# A minibinder on the strands and loops of a thermonuclease family protein

The binder covers a surface of short strands and loops on its target, a thermonuclease family protein from Rhodobacterales. Hydrophobic side chains lie there beside charged groups and exposed backbone.

Target sequence: MVTIAEANEITGKVTHVRDADTIEVNGIPIRFNGVDAPDKGQVNYYAGKEWVQNNYLGRKVKCILTGAKTYDRWVGTCYGAKGENISVRVIGAGWARDCPRYSGGKYRKYETARSRSVPMKKYCR

Starting minibinder, 66 residues: EPEPNFSPRQRRQMRRMKRQMRNVSPAQRRQMIELLLRRGGGPGPGDPDDPPYTPAQVRWMARFLA

Predicted starting complex, target first:
Amino acid sequence: MVTIAEANEITGKVTHVRDADTIEVNGIPIRFNGVDAPDKGQVNYYAGKEWVQNNYLGRKVKCILTGAKTYDRWVGTCYGAKGENISVRVIGAGWARDCPRYSGGKYRKYETARSRSVPMKKYCR
Amino acid sequence: EPEPNFSPRQRRQMRRMKRQMRNVSPAQRRQMIELLLRRGGGPGPGDPDDPPYTPAQVRWMARFLA
Repeated sequence: MVTIAEANEITGKVTHVRDADTIEVNGIPIRFNGVDAPDKGQVNYYAGKEWVQNNYLGRKVKCILTGAKTYDRWVGTCYGAKGENISVRVIGAGWARDCPRYSGGKYRKYETARSRSVPMKKYCR
Repeated sequence: EPEPNFSPRQRRQMRRMKRQMRNVSPAQRRQMIELLLRRGGGPGPGDPDDPPYTPAQVRWMARFLA
């Protein structure tokens, strides 16, 4: 008998990109934990979405879920085929910023000037 | 255990989640349901209009999604 790990992994193809902090993996919507991307109507919303599409749409990823309460979206951290943290890449490319309430501040060091221009949501503080 | 009250929005969310379960293996489904039972009522980043589920709602949802 194999003991199942507490982390809940989903491995699969990115079938849709909702925006720069939310993708669908095998049709399962996953929100990147601790990442805060522009809302629709804000500057760079579509550019960030397109960047994630260009880099990950149709590609295999692995996501580790936290089980947070936003049930129609699972909260997690996703990794590309080379093991790269997608949240780090999205923030480092300038399309999202750190959401310290949920990240503990761990993505702050990857922010660029463009990342810091994203309006921080109240729930991120 | 009787079905708890769910809002129309919560029922739509449950139906979407049921469809999501078709896209994962049975083993992954069990893991996701277990995660829901442990953590589904906890806080997370999200829409302020997306209320947490009560423990009774989470237990019923776990059976519904199985």

All structures and binding outcomes here are computed predictions, not experimental measurements. Each design is compared with the baseline, the best design so far. Replacements are always in the binder, and the residues it touches always belong to the target.

## Helix 2 and the end of helix 1

Binder Met32 rests against target Ile10 and Trp74, while loop residue Asp47 has no steady contact. Does M32E+D47P leave binding intact?

No, it impairs predicted binding. No reliable pose emerges, so the new contacts are unknown. A charge against hydrophobic side chains is a plausible cost, though proline could also disturb the loop.

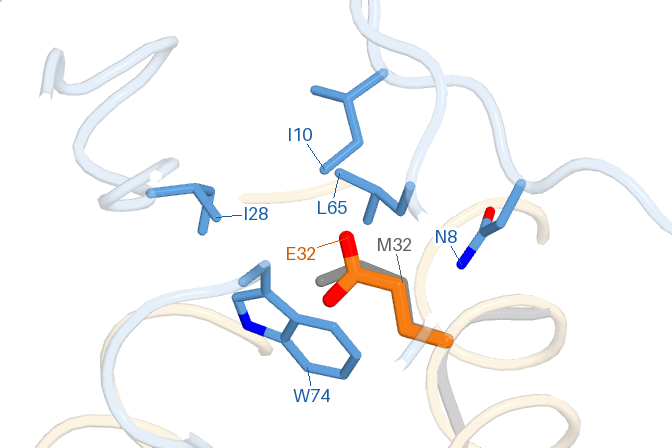
M32E overlaid on the baseline pose, with the old side chain gray, the new one orange, and target residues including Ile10 and Trp74 blue. These views use one predicted model apiece and draw its polar contacts as dashes; only those that persist from model to model count as bonds in the text.

Binder Leu35 touches target Asn8, Leu65, Thr66 and Gly67, and the backbone of loop residue Gly44 hydrogen-bonds to Tyr102. What is the consequence of L35M+G44D?

Predicted binding is essentially unaltered, and the baseline stays. Met35 trades Asn8 for Trp74, while Asp44 exchanges the Tyr102 bond for salt bridges with Arg31, Lys69 and Arg73. Gains and losses may cancel.

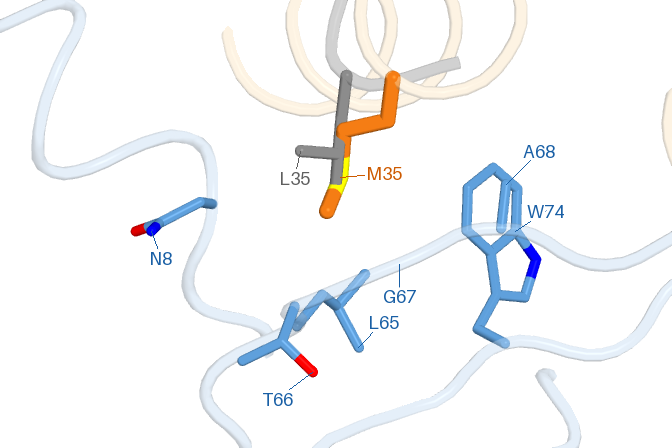
L35M beside target Asn8, Leu65 and Trp74.

Binder Asn23, in helix 1, hydrogen-bonds to the backbone of target Asn26, while Arg38 in helix 2 has no steady partner. Should you prioritize N23Y+R38Y?

No, predicted binding falls. The complex is too uncertain to read contacts from, but tyrosine may be too bulky to reproduce asparagine's hydrogen bond.

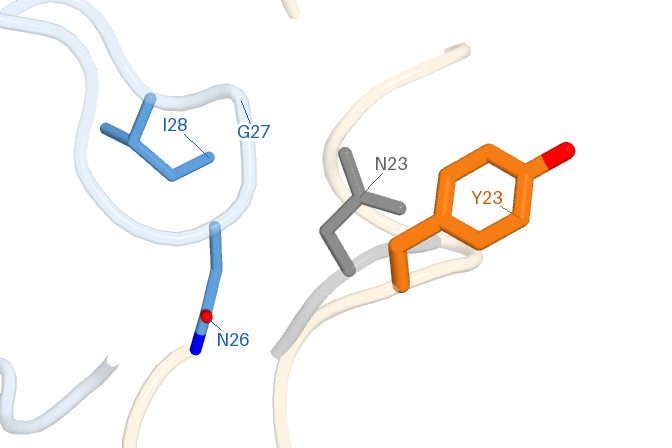
N23Y overlaid on the baseline pose near target Asn26, Gly27 and Ile28.

## Around the target loop from Thr66 to Arg73

Binder Gln13, in helix 1, lies against target Asp72, and Arg39, in helix 2, against Gly67. If Q13D+R39N were the only difference from the baseline, would binding remain the same?

No, it is predicted to increase greatly, and this becomes the baseline. Asn39 keeps Gly67 and hydrogen-bonds to the Thr66 backbone, which may suit a short amide. Asp13 touches Tyr71 and Asp72, although the nearby like charge would ordinarily be unfavorable. Neither replacement can take sole credit.

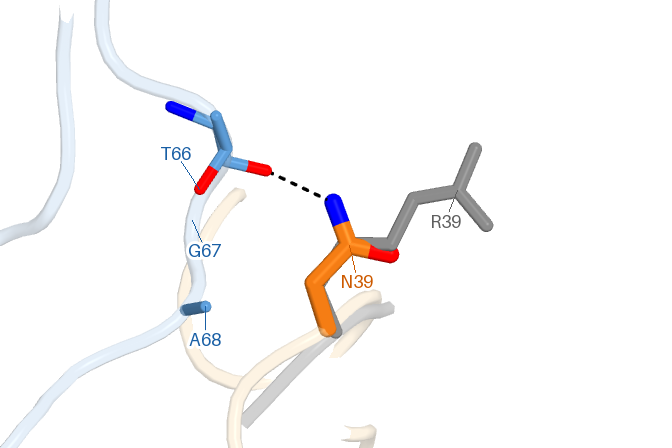
R39N beside target Thr66, Gly67 and Ala68.

Binder Gln28, in helix 2, only grazes target Glu9, Ile10 and Thr11, while Gly44 bonds to Tyr102. What does Q28Y+G44F do to binding?

It impairs modelled binding. Tyr28 meets Ile10, and Phe44 meets Thr70 but lacks the Tyr102 bond. Aspartate at 44 also loses that bond, so the difference may be that phenylalanine offers no compensating salt bridges, or it may lie with Tyr28.

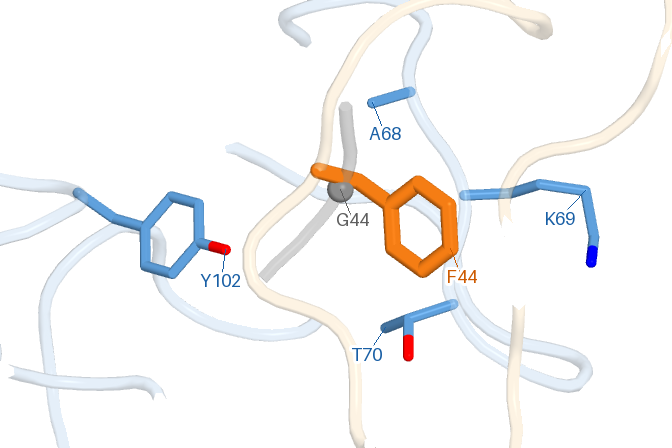
G44F near target Lys69, Thr70 and Tyr102.

In helix 2, binder Leu36 contacts target Lys69 and Trp74, and Asn39 bonds to the Thr66 backbone. Does L36A+N39Y leave binding intact?

No, predicted binding weakens. Ala36 retains only Trp74, and Tyr39 only Gly67. Alanine probably leaves space unfilled, while tyrosine may fit poorly against the target loop.

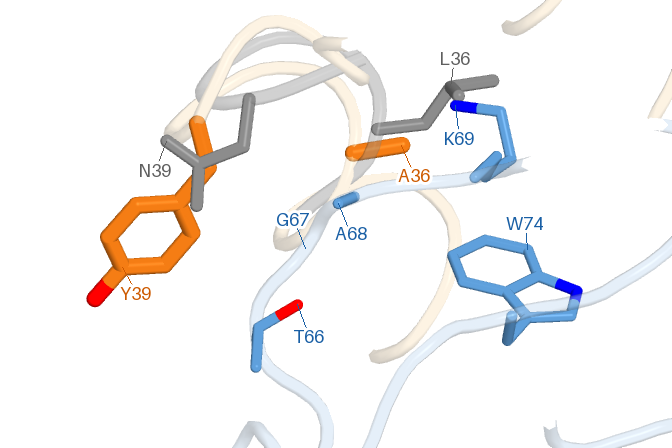
L36A+N39Y beside target Thr66, Gly67, Lys69 and Trp74.

## The target strands at Ile10 and Ile28

Binder Val24, in the loop after helix 1, sits against target Ile28, while Gln28 brushes Glu9 through Thr11. What follows from V24S+Q28W?

Predicted binding is greatly reduced. Trp28 reaches Ile10 and Ile28, but Ser24 scarcely meets the target, and binder Gln20 loses its bonds to Trp74 and the Asp72 backbone, though it gains one to the Asp72 side chain. Removing a small hydrophobic contact and adding bulk nearby may shift helix 1.

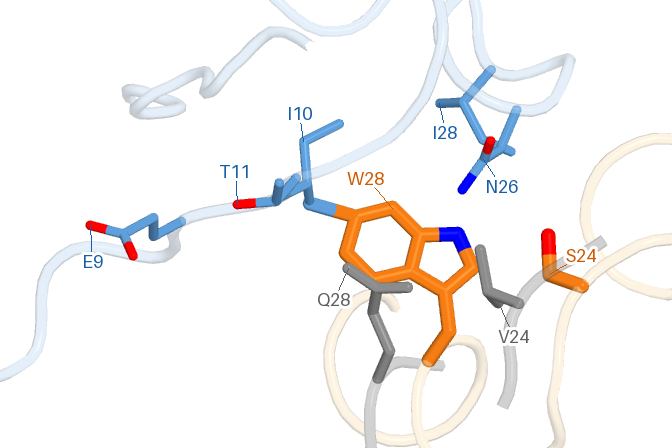
V24S+Q28W near target Ile10, Asn26 and Ile28.

## The target face at Tyr71, Asp72 and Trp74

In helix 1, binder Arg9 lies against target Tyr71, and Asp13 touches Tyr71 and Asp72. Is R9A+D13L worth prioritizing?

No, expected binding falls sharply. Leu13 keeps both partners, but Ala9 has no steady contact, and the binder loop loses its bonds to Tyr102. Losing arginine's reach to the aromatic ring may matter, though its effect is not isolated.

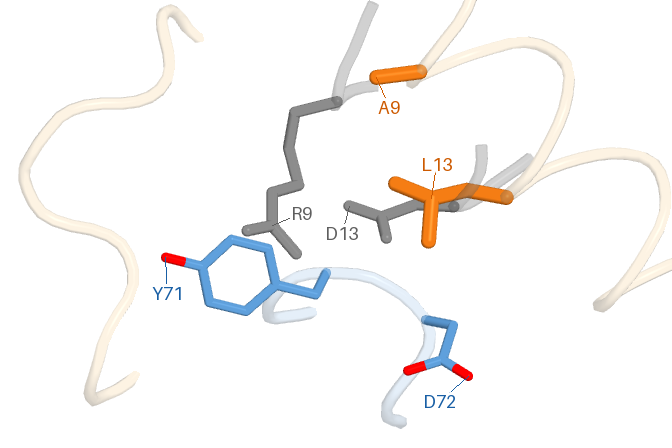
R9A+D13L beside target Tyr71 and Asp72.

Binder Met17, in helix 1, contacts target Lys69 and Asp72, while loop residue Pro43 skims Ala68. With M17Q+P43R as the only difference, would binding stay the same?

No, it is predicted to increase, and both replacements carry forward. Gln17 hydrogen-bonds to Lys69 and the Asp72 backbone, whereas Arg43 only brushes Ala68 and Tyr102. An amide plausibly suits this polar spot better than methionine, even though binder Gln20 loses its hydrogen bonds.

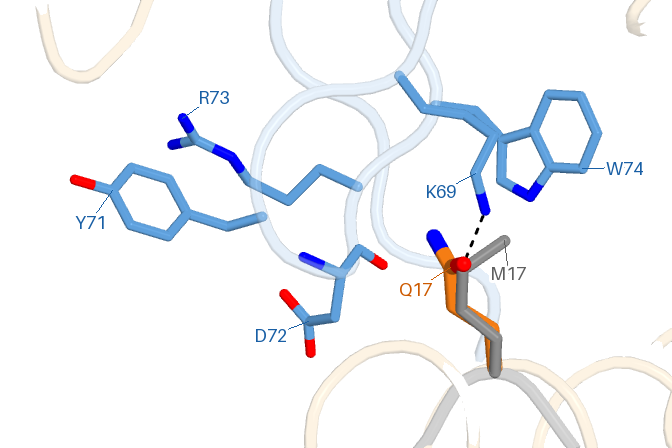
M17Q among target Lys69, Asp72 and Trp74.

Binder Gln20 now rests on target Pro29, and Leu36 on Lys69 and Trp74. How does Q20S+L36M affect binding?

It enhances predicted binding and gives a new baseline. Ser20 makes only glancing contact, Met36 keeps leucine's partners, and binder Asn23 adds a backbone hydrogen bond to Asn26. The contacts explain little, though flexible methionine may fit Trp74 better.

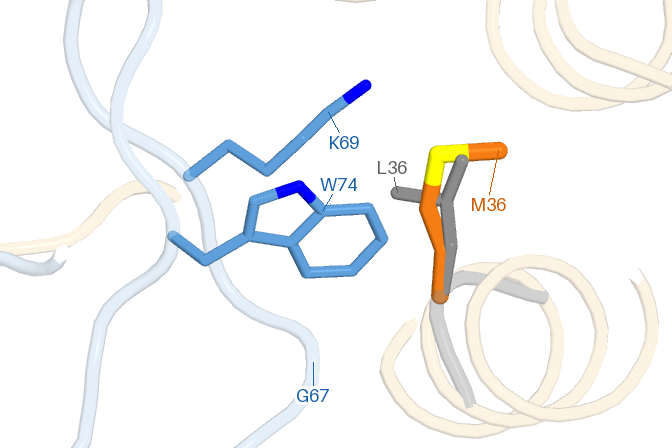
L36M beside target Gly67, Lys69 and Trp74.

Binder Asp13 touches target Tyr71 and Asp72, while Leu35 covers Asn8 and Leu65 through Gly67. Does D13N+L35M leave binding intact?

No, computed binding declines. Asn13 keeps the same partners, and Met35 trades Leu65 for Ile4. Since L35M also appears in a neutral design, suspicion leans toward position 13, without proof.

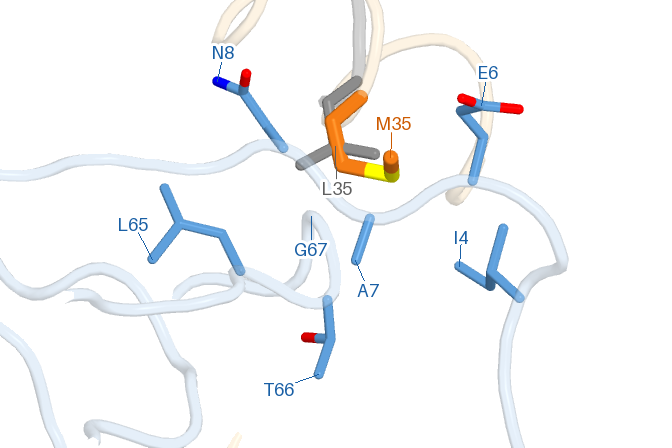
L35M near target Ile4, Asn8 and Leu65.

Binder Gln57, in helix 3, has no steady contact, unlike Asp13 against target Tyr71 and Asp72. What is the consequence of D13Q+Q57M?

Predicted binding is reduced. Gln13 keeps only Tyr71, and Met57 finds no steady partner. This suggests a preference for aspartate at 13, which simple charge pairing does not explain.

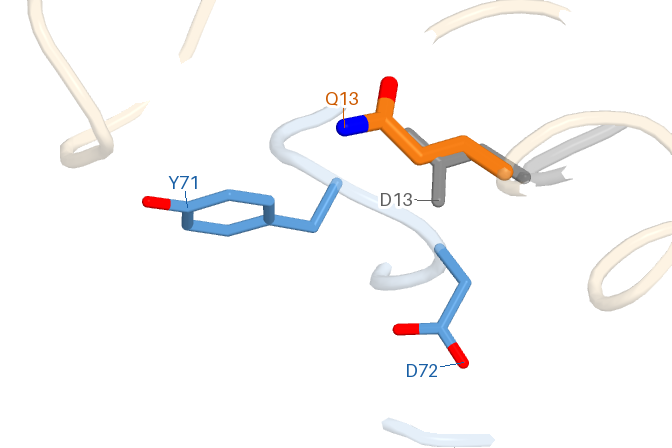
D13Q beside target Tyr71 and Asp72.

## The binder's long loop and the interface rim

Binder Gln17 bonds to target Lys69 and touches Asp72. Loop residue Pro45 nestles among Arg31, Val75, Tyr102 and Tyr123, with its backbone bonded to Thr70. Should you prioritize Q17F+P45D?

No, predicted binding falls. Phe17 touches more residues but loses the hydrogen bond, and Asp45 retains only Tyr123. Binder Gly44 also loses its backbone bonds, suggesting that proline both fills a pocket and shapes the loop.

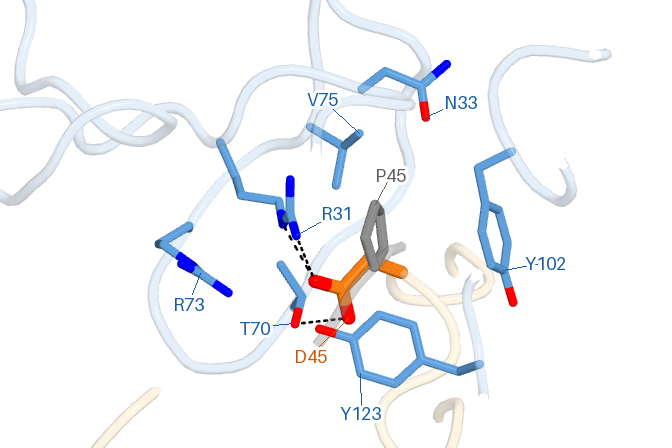
P45D among target Arg31, Val75, Tyr102 and Tyr123.

Binder Arg9 contacts target Tyr71, and Gln28 now hydrogen-bonds to the Glu9 backbone. If only R9V+Q28N changed, would binding remain the same?

No, it is predicted to decrease greatly. Val9 hardly reaches Tyr71, Asn28 leaves Glu9 for Asn26, and binder Asn23 loses its bonds to Asn26. Both new side chains may be too short for the original contacts.

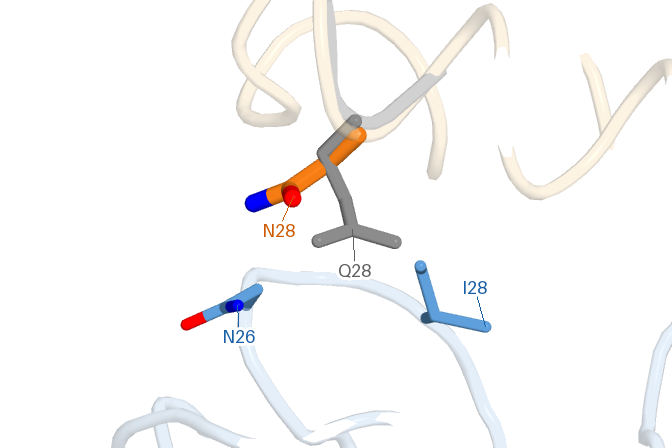
Q28N near target Asn26 and Ile28, with the baseline binder overlaid on the new pose.

Binder Asn39 now touches target Gly67 and Ala68, while Met61 in helix 3 grazes Lys69. What does N39V+M61D do to binding?

It leaves predicted binding about unchanged, so the baseline stays. Val39 keeps Gly67, and Asp61 forms a salt bridge with Lys69. Either the bridge offsets a loss, or neither replacement matters much.

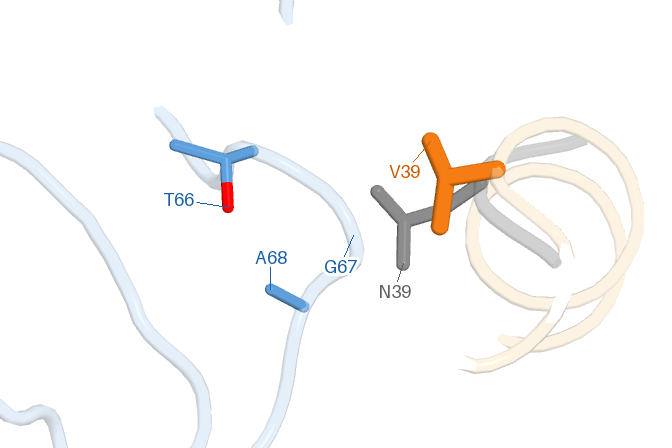
N39V beside target Thr66, Gly67 and Ala68.

Binder Arg9 rests on target Tyr71, and Gln31, in helix 2, on Ala7. Does R9K+Q31F leave binding intact?

No, it severely impairs predicted binding. Both new residues keep the old partners, so the contacts do not explain the drop. Arginine's flat guanidinium group may suit the tyrosine ring better than lysine's amine, but Phe31 could also be responsible.

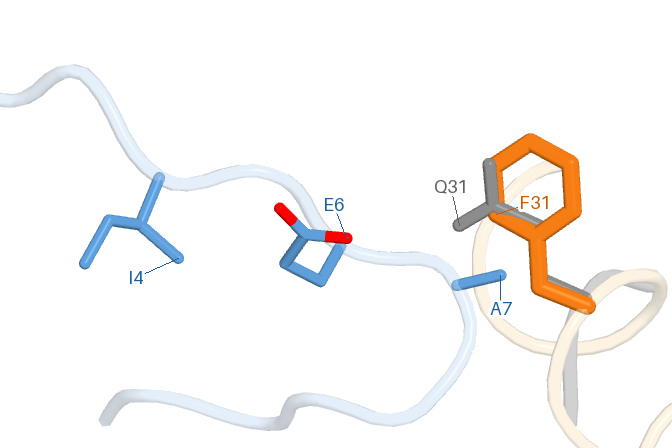
Q31F near target Ile4, Glu6 and Ala7.

## The whole interface

The best design carries Q13D+M17Q+Q20S+L36M+R39N+P43R and is predicted to bind far better than the start.

Final sequence: EPEPNFSPRQRRDMRRQKRSMRNVSPAQRRQMIELMLRNGGGRGPGDPDDPPYTPAQVRWMARFLA

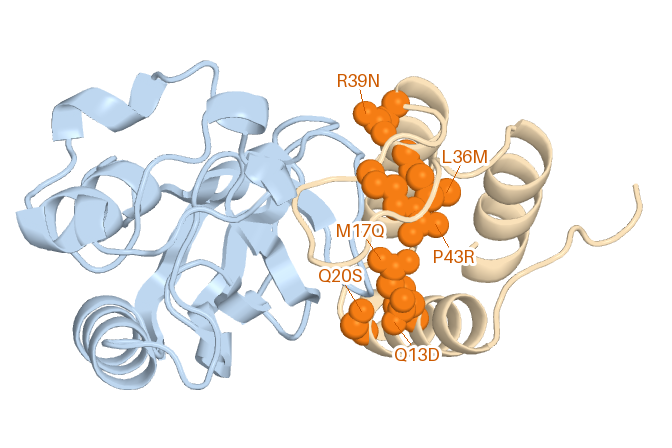
The final complex, with the target pale blue, the binder pale orange and side chains that differ from the start as orange spheres.

Because replacements come in pairs, each positional preference is an inference. On binder helix 1, the predictions favor arginine at 9 and aspartate at 13 against target Tyr71 and Asp72, with hydrogen-bonding amides at 17 and 23. They favor hydrophobic binder residues Met21, Val24, Met32, Leu35 and Met36 over target Ile28, Leu65 and Trp74. Glutamine at 28, a compact side chain at 39, and the binder's Gly44 and Pro45 beside target Tyr102 complete the interface, while position 20 can be small.

The predictions disfavor designs that replace Arg9 or Asp13, put a negative charge at 32 or 45, shrink 24 or 36, or introduce aromatic rings at 17, 23, 28, 31, 39 or 44. Extra salt bridges do not guarantee better predicted binding.